# Binder design against an Achromobacter SCP2 domain protein

The target is the SCP2 sterol-binding domain-containing protein from Achromobacter.

Target sequence: MQDDTILGTGLRALAQRWERNGYQLMSRRLEGALGREFRFECAGEPAMSVKLTASTAEISPADPAQPAYATIAMGAADWKQVFSGKWSVMTVVLGGRSNFPKHERRYIMQLSMLMQALLLLEA

Starting binder sequence: MSRRRRRVRRLRRKIAVIVDIVFRVPESSPEGRAMRQVRLDALVDVDLEDPDELEAALRNLVSDIGVLMARRGRRARREFLRRVRAA

Structure prediction before any mutation:
């Protein structure tokens, strides 16, 4: 049971906001990422997979044998700040605790903007 | 920590402040759309470990986002510049 993890709790809350109101916030640059796996990693927790469609956000445990479209990794304290809306994912990346390939950066930045927009919506 | 790493960290912090400011401008506004679509995408190709690339990116962001903030009002531009300097 992964229901009480920081990633599980935070991603389910964002998925609910996506499914309720978030489609109208979809960036044109993120449209090419529909159906692809975004992987979320938090130290001390199992990694999670998120796949976006136009109307849903599917959350499941990540399969380490499969490549992800993009991976966002940070520690638990940073994730708590991100899910509370205090910091964007890009703020944590720029703080120097994460490296990711340049080809993933575009999608991570766009996902960061989407996540921040969802966190600012009323539930 | 080396002088180079201190410079990289300082430049990244200032850029992070700009990113946070832009994300709080409404995306429905013309300025908010322009800030996101044109200016933040420029960070995709920056080497985050290269202080010269970071400094160039910071200068471009301050100039370009500053122009867009001025369209929202002189006070908005002034506050933007104050926050970036203070970071």

All structures and binding effects described here come from computation, not from measurement.

1. F23H, in the binder's first helix, is predicted to be very helpful. With Phe23 the binder has no reliable placement on the target. His23 lies against target Trp87 and Ser88 and hydrogen-bonds to the backbone of Gly85. Histidine keeps a flat ring while adding polar nitrogens, which probably suits this partly polar loop. The variant becomes the best design so far.

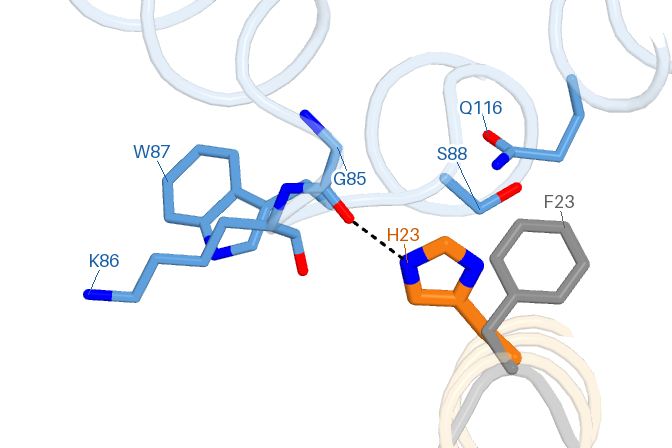
F23H near target Gly85, Trp87 and Ser88, with the old side chain in gray (overlaid on the new pose), the new one in orange and target residues in blue. The close-ups each come from a single predicted structure, whose polar contacts are dashed; the text counts only contacts that most of the models share.

2. For the binder loop edit L48A, the prediction is severe harm. Leu48 nestles against target Phe100, Ile108 and Met109, whereas with alanine the binder has no dependable pose. A methyl group is presumably too small to cover this hydrophobic patch. Leu48 stays.

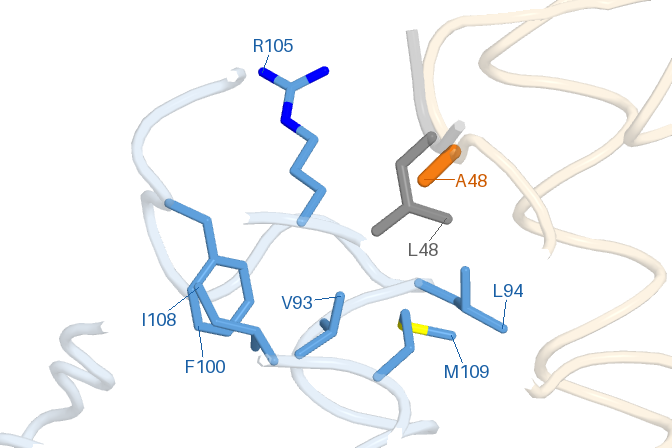
L48A with target Phe100, Ile108 and Met109.

3. E53Q, in the binder's third helix, is predicted to be harmful. Glu53 forms a salt bridge with target Arg106, but neutral Gln53 finds no lasting partner. The binder shifts, and its Val19 moves from target Met90 to Leu94. The charge seems to help hold this pose, and the edit is dropped.

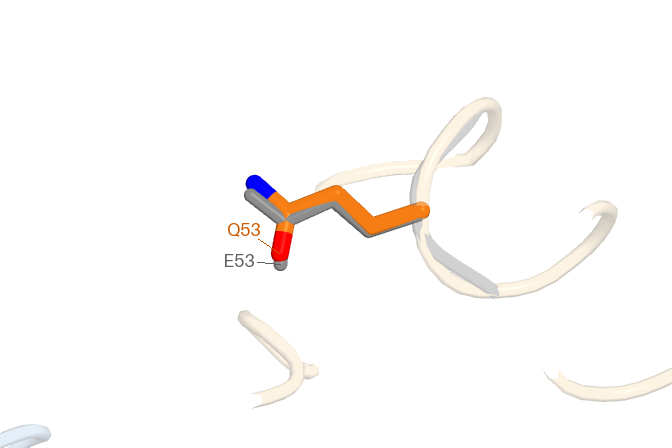
E53Q, with no target residue near enough to draw.

4. H23D is also expected to be harmful. Binder Asp23 hydrogen-bonds to target Ser88 and touches Gln116, but lacks histidine's contacts with Gly85 and Trp87, and the pose moves. Since both phenylalanine and aspartate fare worse, the site appears to favor a side chain that combines a ring with hydrogen bonding. His23 is retained.

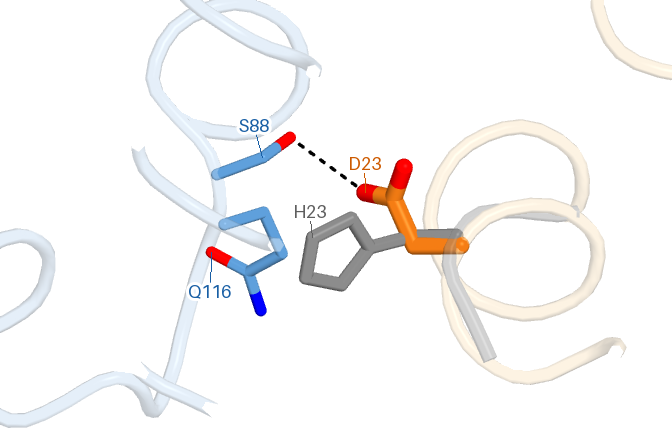
H23D with target Ser88 and Gln116.

5. The loop edit V46F is predicted to do great harm. Binder Val46 only grazes target Arg105, Arg106 and Met109, and with phenylalanine no convincing complex is modelled. The larger ring may not fit, so a light contact need not signal spare room. Valine remains.

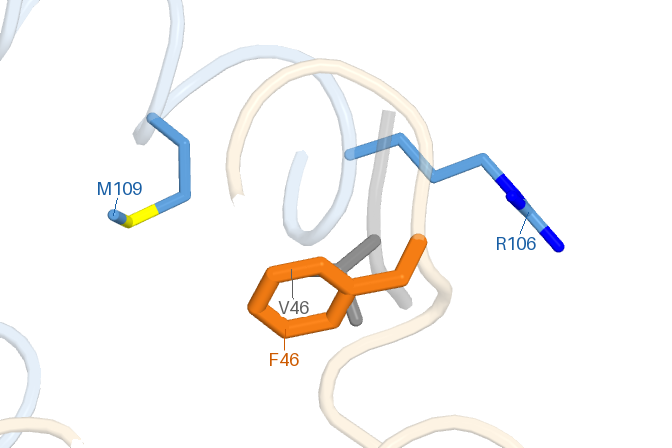
V46F, overlaid on the earlier pose, with target Arg106 and Met109.

6. L40F, in the binder's second helix, is predicted to be helpful. Leu40 touches target Leu30 and Met113, while Phe40, in a shifted pose, meets Arg29, Arg106, Met109 and Gln110. A broad aromatic face is plausibly a good match for methionine and these long polar side chains. The shift also lets binder Arg12 hydrogen-bond to the backbone of target Leu94. This is now the best design so far.

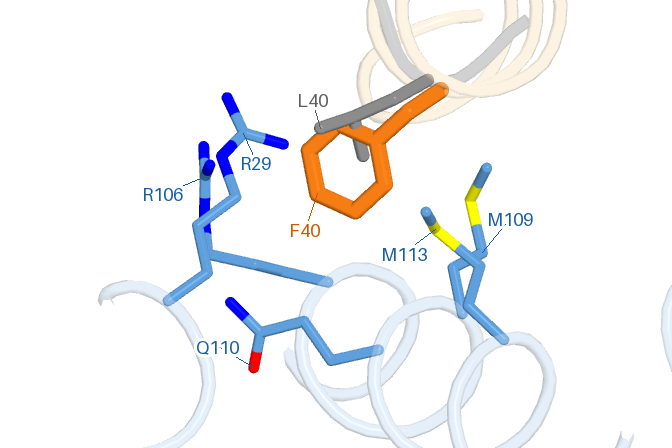
L40F with target Arg29, Arg106, Met109, Gln110 and Met113.

7. R39Y and V44R, both in the second helix, are together predicted to be helpful. Binder Arg39 merely brushes the target, whereas Tyr39 rests on its Met109 and Met113, whose flexible, sulfur-containing side chains suit aromatic rings. Binder Arg44 keeps valine's backbone hydrogen bond to target Arg105 and its contact with Arg106, but leaves Met109. Meanwhile, binder His23 trades its hydrogen bonds to target Gly85 and Gln116 for one to Ser112. Neither edit can be credited alone, and both are carried forward.

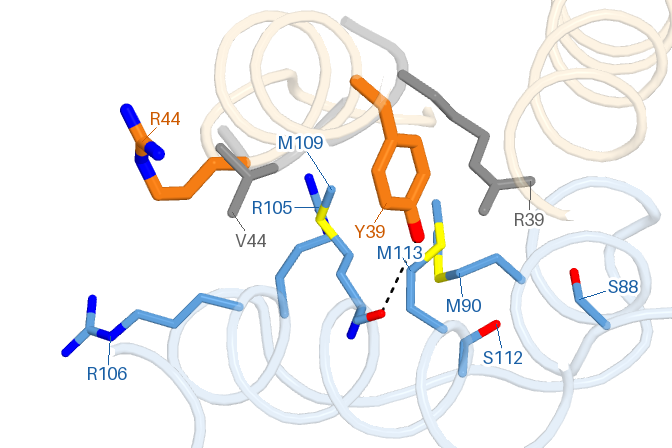
R39Y and V44R with target Arg105, Arg106, Met109 and Met113.

8. F40Y is predicted to be harmless, though no improvement. Either ring at binder position 40 lies against target Arg29, Met109 and Gln110, and the added hydroxyl gains no hydrogen bond. The ring itself seems to be what matters. Phe40 is kept.

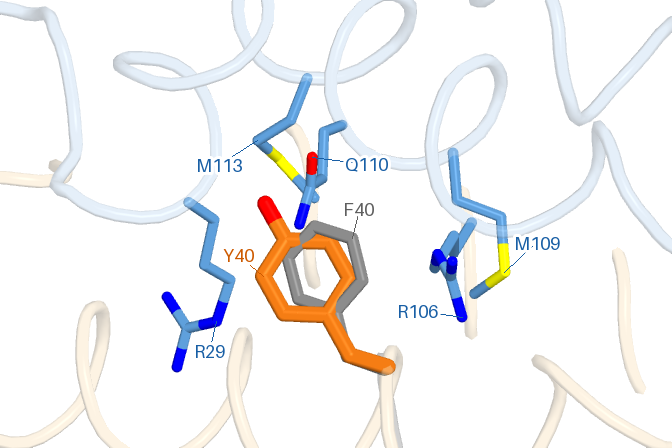
F40Y with target Arg29, Met109 and Gln110.

9. The modelled effect of R36K, in the second helix, is helpful. Arginine and lysine both lean on target Met113, so the edited residue's own contacts do not explain the gain. Elsewhere, target Arg29 acquires a salt bridge with binder Glu27 and a hydrogen bond to the backbone of binder Arg33. The slimmer lysine may allow these neighbors to settle. The variant takes over as the best design so far.

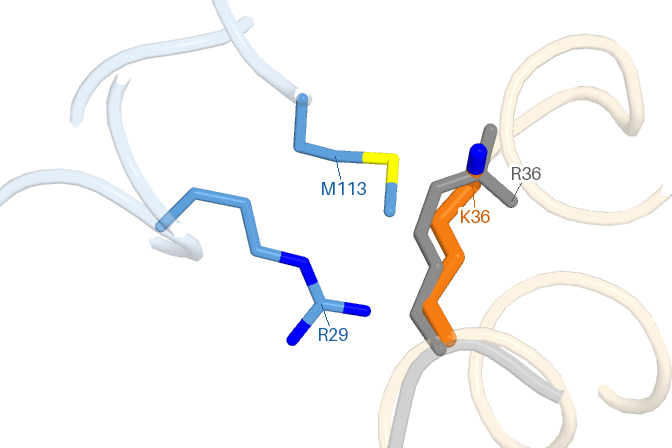
R36K with target Arg29 and Met113.

10. A16K and V19A, in the first helix, are predicted to be harmful as a pair. Binder Ala16 and Val19 both sit against target Leu94. Lys16 keeps that contact and reaches target Thr91, but Ala19 hardly meets Leu94. Thinner hydrophobic cover or a charge beside the leucine could be responsible, and the variant cannot separate the two. Neither edit is adopted.

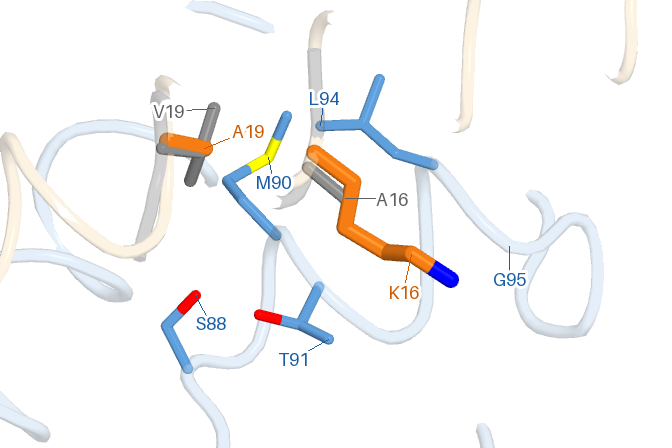
A16K and V19A with target Thr91 and Leu94.

11. R33D, in the second helix, is predicted to be neutral. In place of the backbone hydrogen bond from binder Arg33 to target Arg29, Asp33 forms salt bridges with target Arg28 and Arg29. The charges match, but the cost of shedding water may cancel the benefit. Arg33 stays.

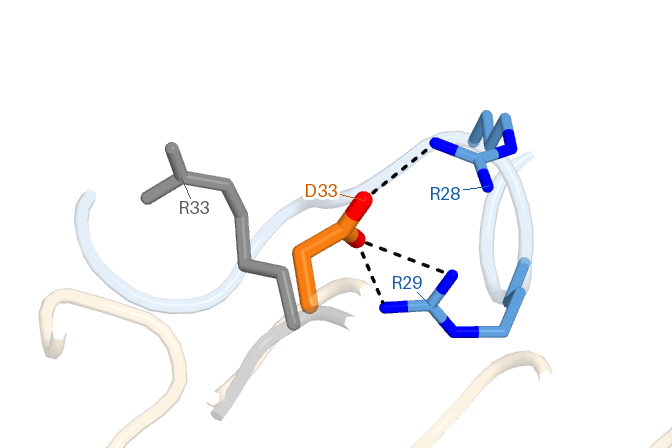
R33D with target Arg28 and Arg29.

12. Combining the loop edit E27R with R33K is expected to be harmless, without benefit. Binder position 27 exchanges its salt bridge to target Arg29 for contact with Leu25, and Lys33 makes no persistent contact. Binder Tyr39 gains a hydrogen bond to the backbone of target Met109. The polar links to Arg29 therefore look replaceable, and the best design so far is unchanged.

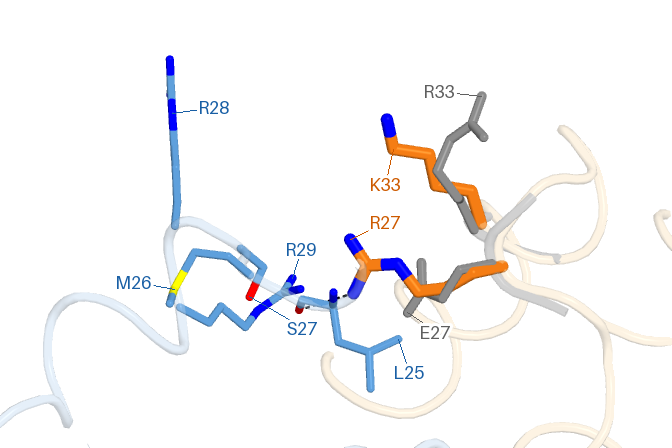
E27R and R33K with target Leu25 and Arg29.

13. R24Y, in the first helix, is predicted to be harmful. Binder Arg24 hydrogen-bonds to the backbone of target Gly85 and Lys86 and touches Leu120. Tyr24 keeps the Gly85 and Leu120 contacts but bonds to Gln116 instead of Lys86. Arginine's charged, branched tip is probably better at engaging neighboring backbone carbonyls than a hydroxyl is. The edit is set aside.

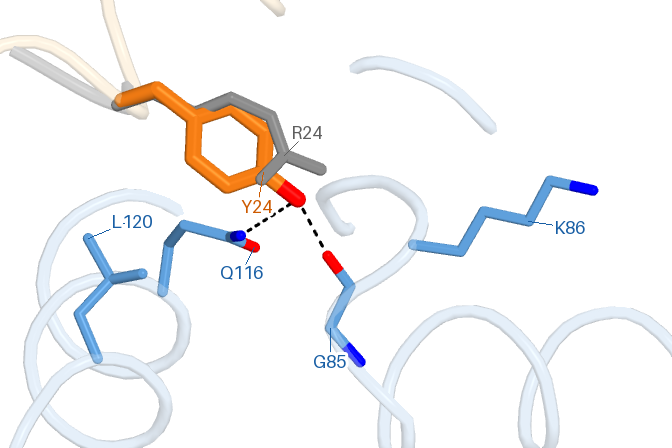
R24Y with target Gly85, Lys86, Gln116 and Leu120.

14. L43Y, in the second helix, comes out as very harmful in the prediction. Binder Leu43 touches target Met109 and hydrogen-bonds through its backbone to Arg105. Tyr43 preserves both and also reaches target Met90 and Leu94, while binder Arg44 loses contact with target Arg106. The wider contact does not account for the decline, though crowding or a buried hydroxyl might. Leucine is retained.

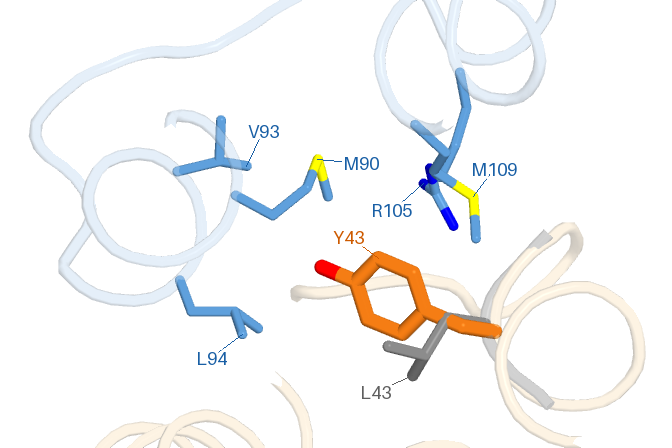
L43Y with target Met90, Leu94, Arg105 and Met109.

15. Y39W is predicted to be harmful. Binder Trp39 adds target Met90 to tyrosine's partners, Met109 and Met113, but binder Leu43 loses its contact with target Met109. The larger ring seems to gain surface at its neighbor's expense. Tyr39 stays.

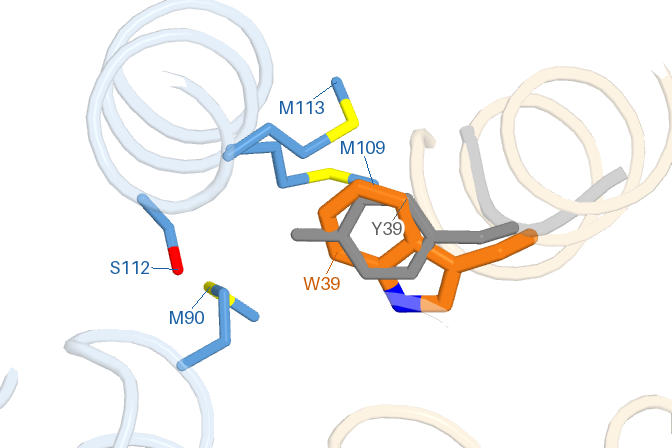
Y39W with target Met90, Met109 and Met113.

16. L43Q together with the loop edit D45Q is predicted to be strongly harmful. Both binder positions keep their backbone hydrogen bonds, 43 to target Arg105 and 45 to Lys102, and Gln43 still touches Met109. Binder Arg33 loses its bond to target Arg29, but the contacts otherwise offer little explanation. A polar amide against methionine, or the loss of a negative charge near basic target residues, could be the cause. Both edits are discarded.

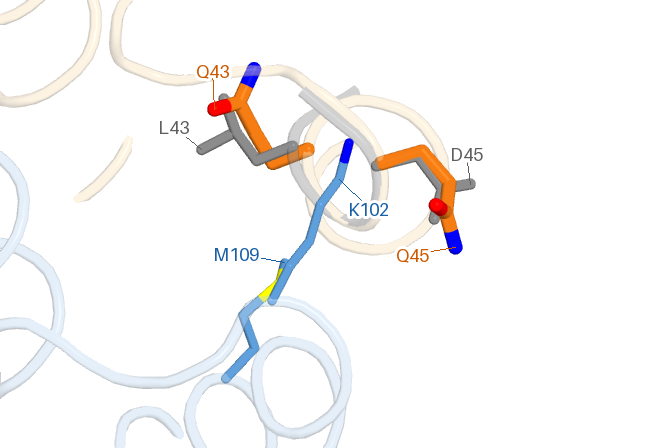
L43Q and D45Q with target Lys102 and Met109.

The best design overall is variant 9, which carries F23H, R36K, R39Y, L40F and V44R. It has a confidently modelled interface and is predicted to bind far better than the starting design.

Final binder sequence: MSRRRRRVRRLRRKIAVIVDIVHRVPESSPEGRAMKQVYFDALRDVDLEDPDELEAALRNLVSDIGVLMARRGRRARREFLRRVRAA

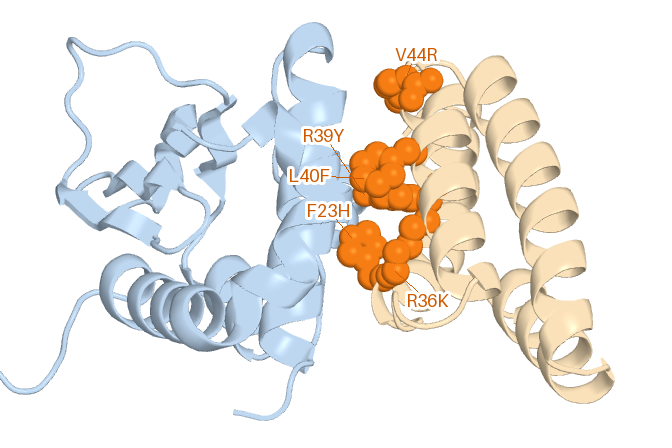
The final complex, with the target in pale blue, the binder in pale orange and side chains that differ from the start as orange spheres.

The predictions favor a binder that covers target Met109 and Met113 with well-fitted side chains from its second helix: tyrosine at 39, phenylalanine or tyrosine at 40, leucine at 43 and lysine at 36. On the first helix, they favor His23 beside target Ser88 and Ser112, Arg24 for the backbone of target Gly85 and Lys86, and the Ala16 and Val19 pair against target Leu94. After the second helix, binder Val46 and Leu48 are best kept, close to target Arg105. Binder Glu53 is preferred to glutamine, although it makes no steady contact in the final model.

The predictions disfavor extra bulk at binder positions 39, 43 and 46, a shortened side chain at 48, phenylalanine or aspartate at 23, tyrosine at 24, and paired glutamines at 43 and 45. Binder positions 27 and 33 tolerate changes of charge, and additional salt bridges from position 33 bring no predicted gain.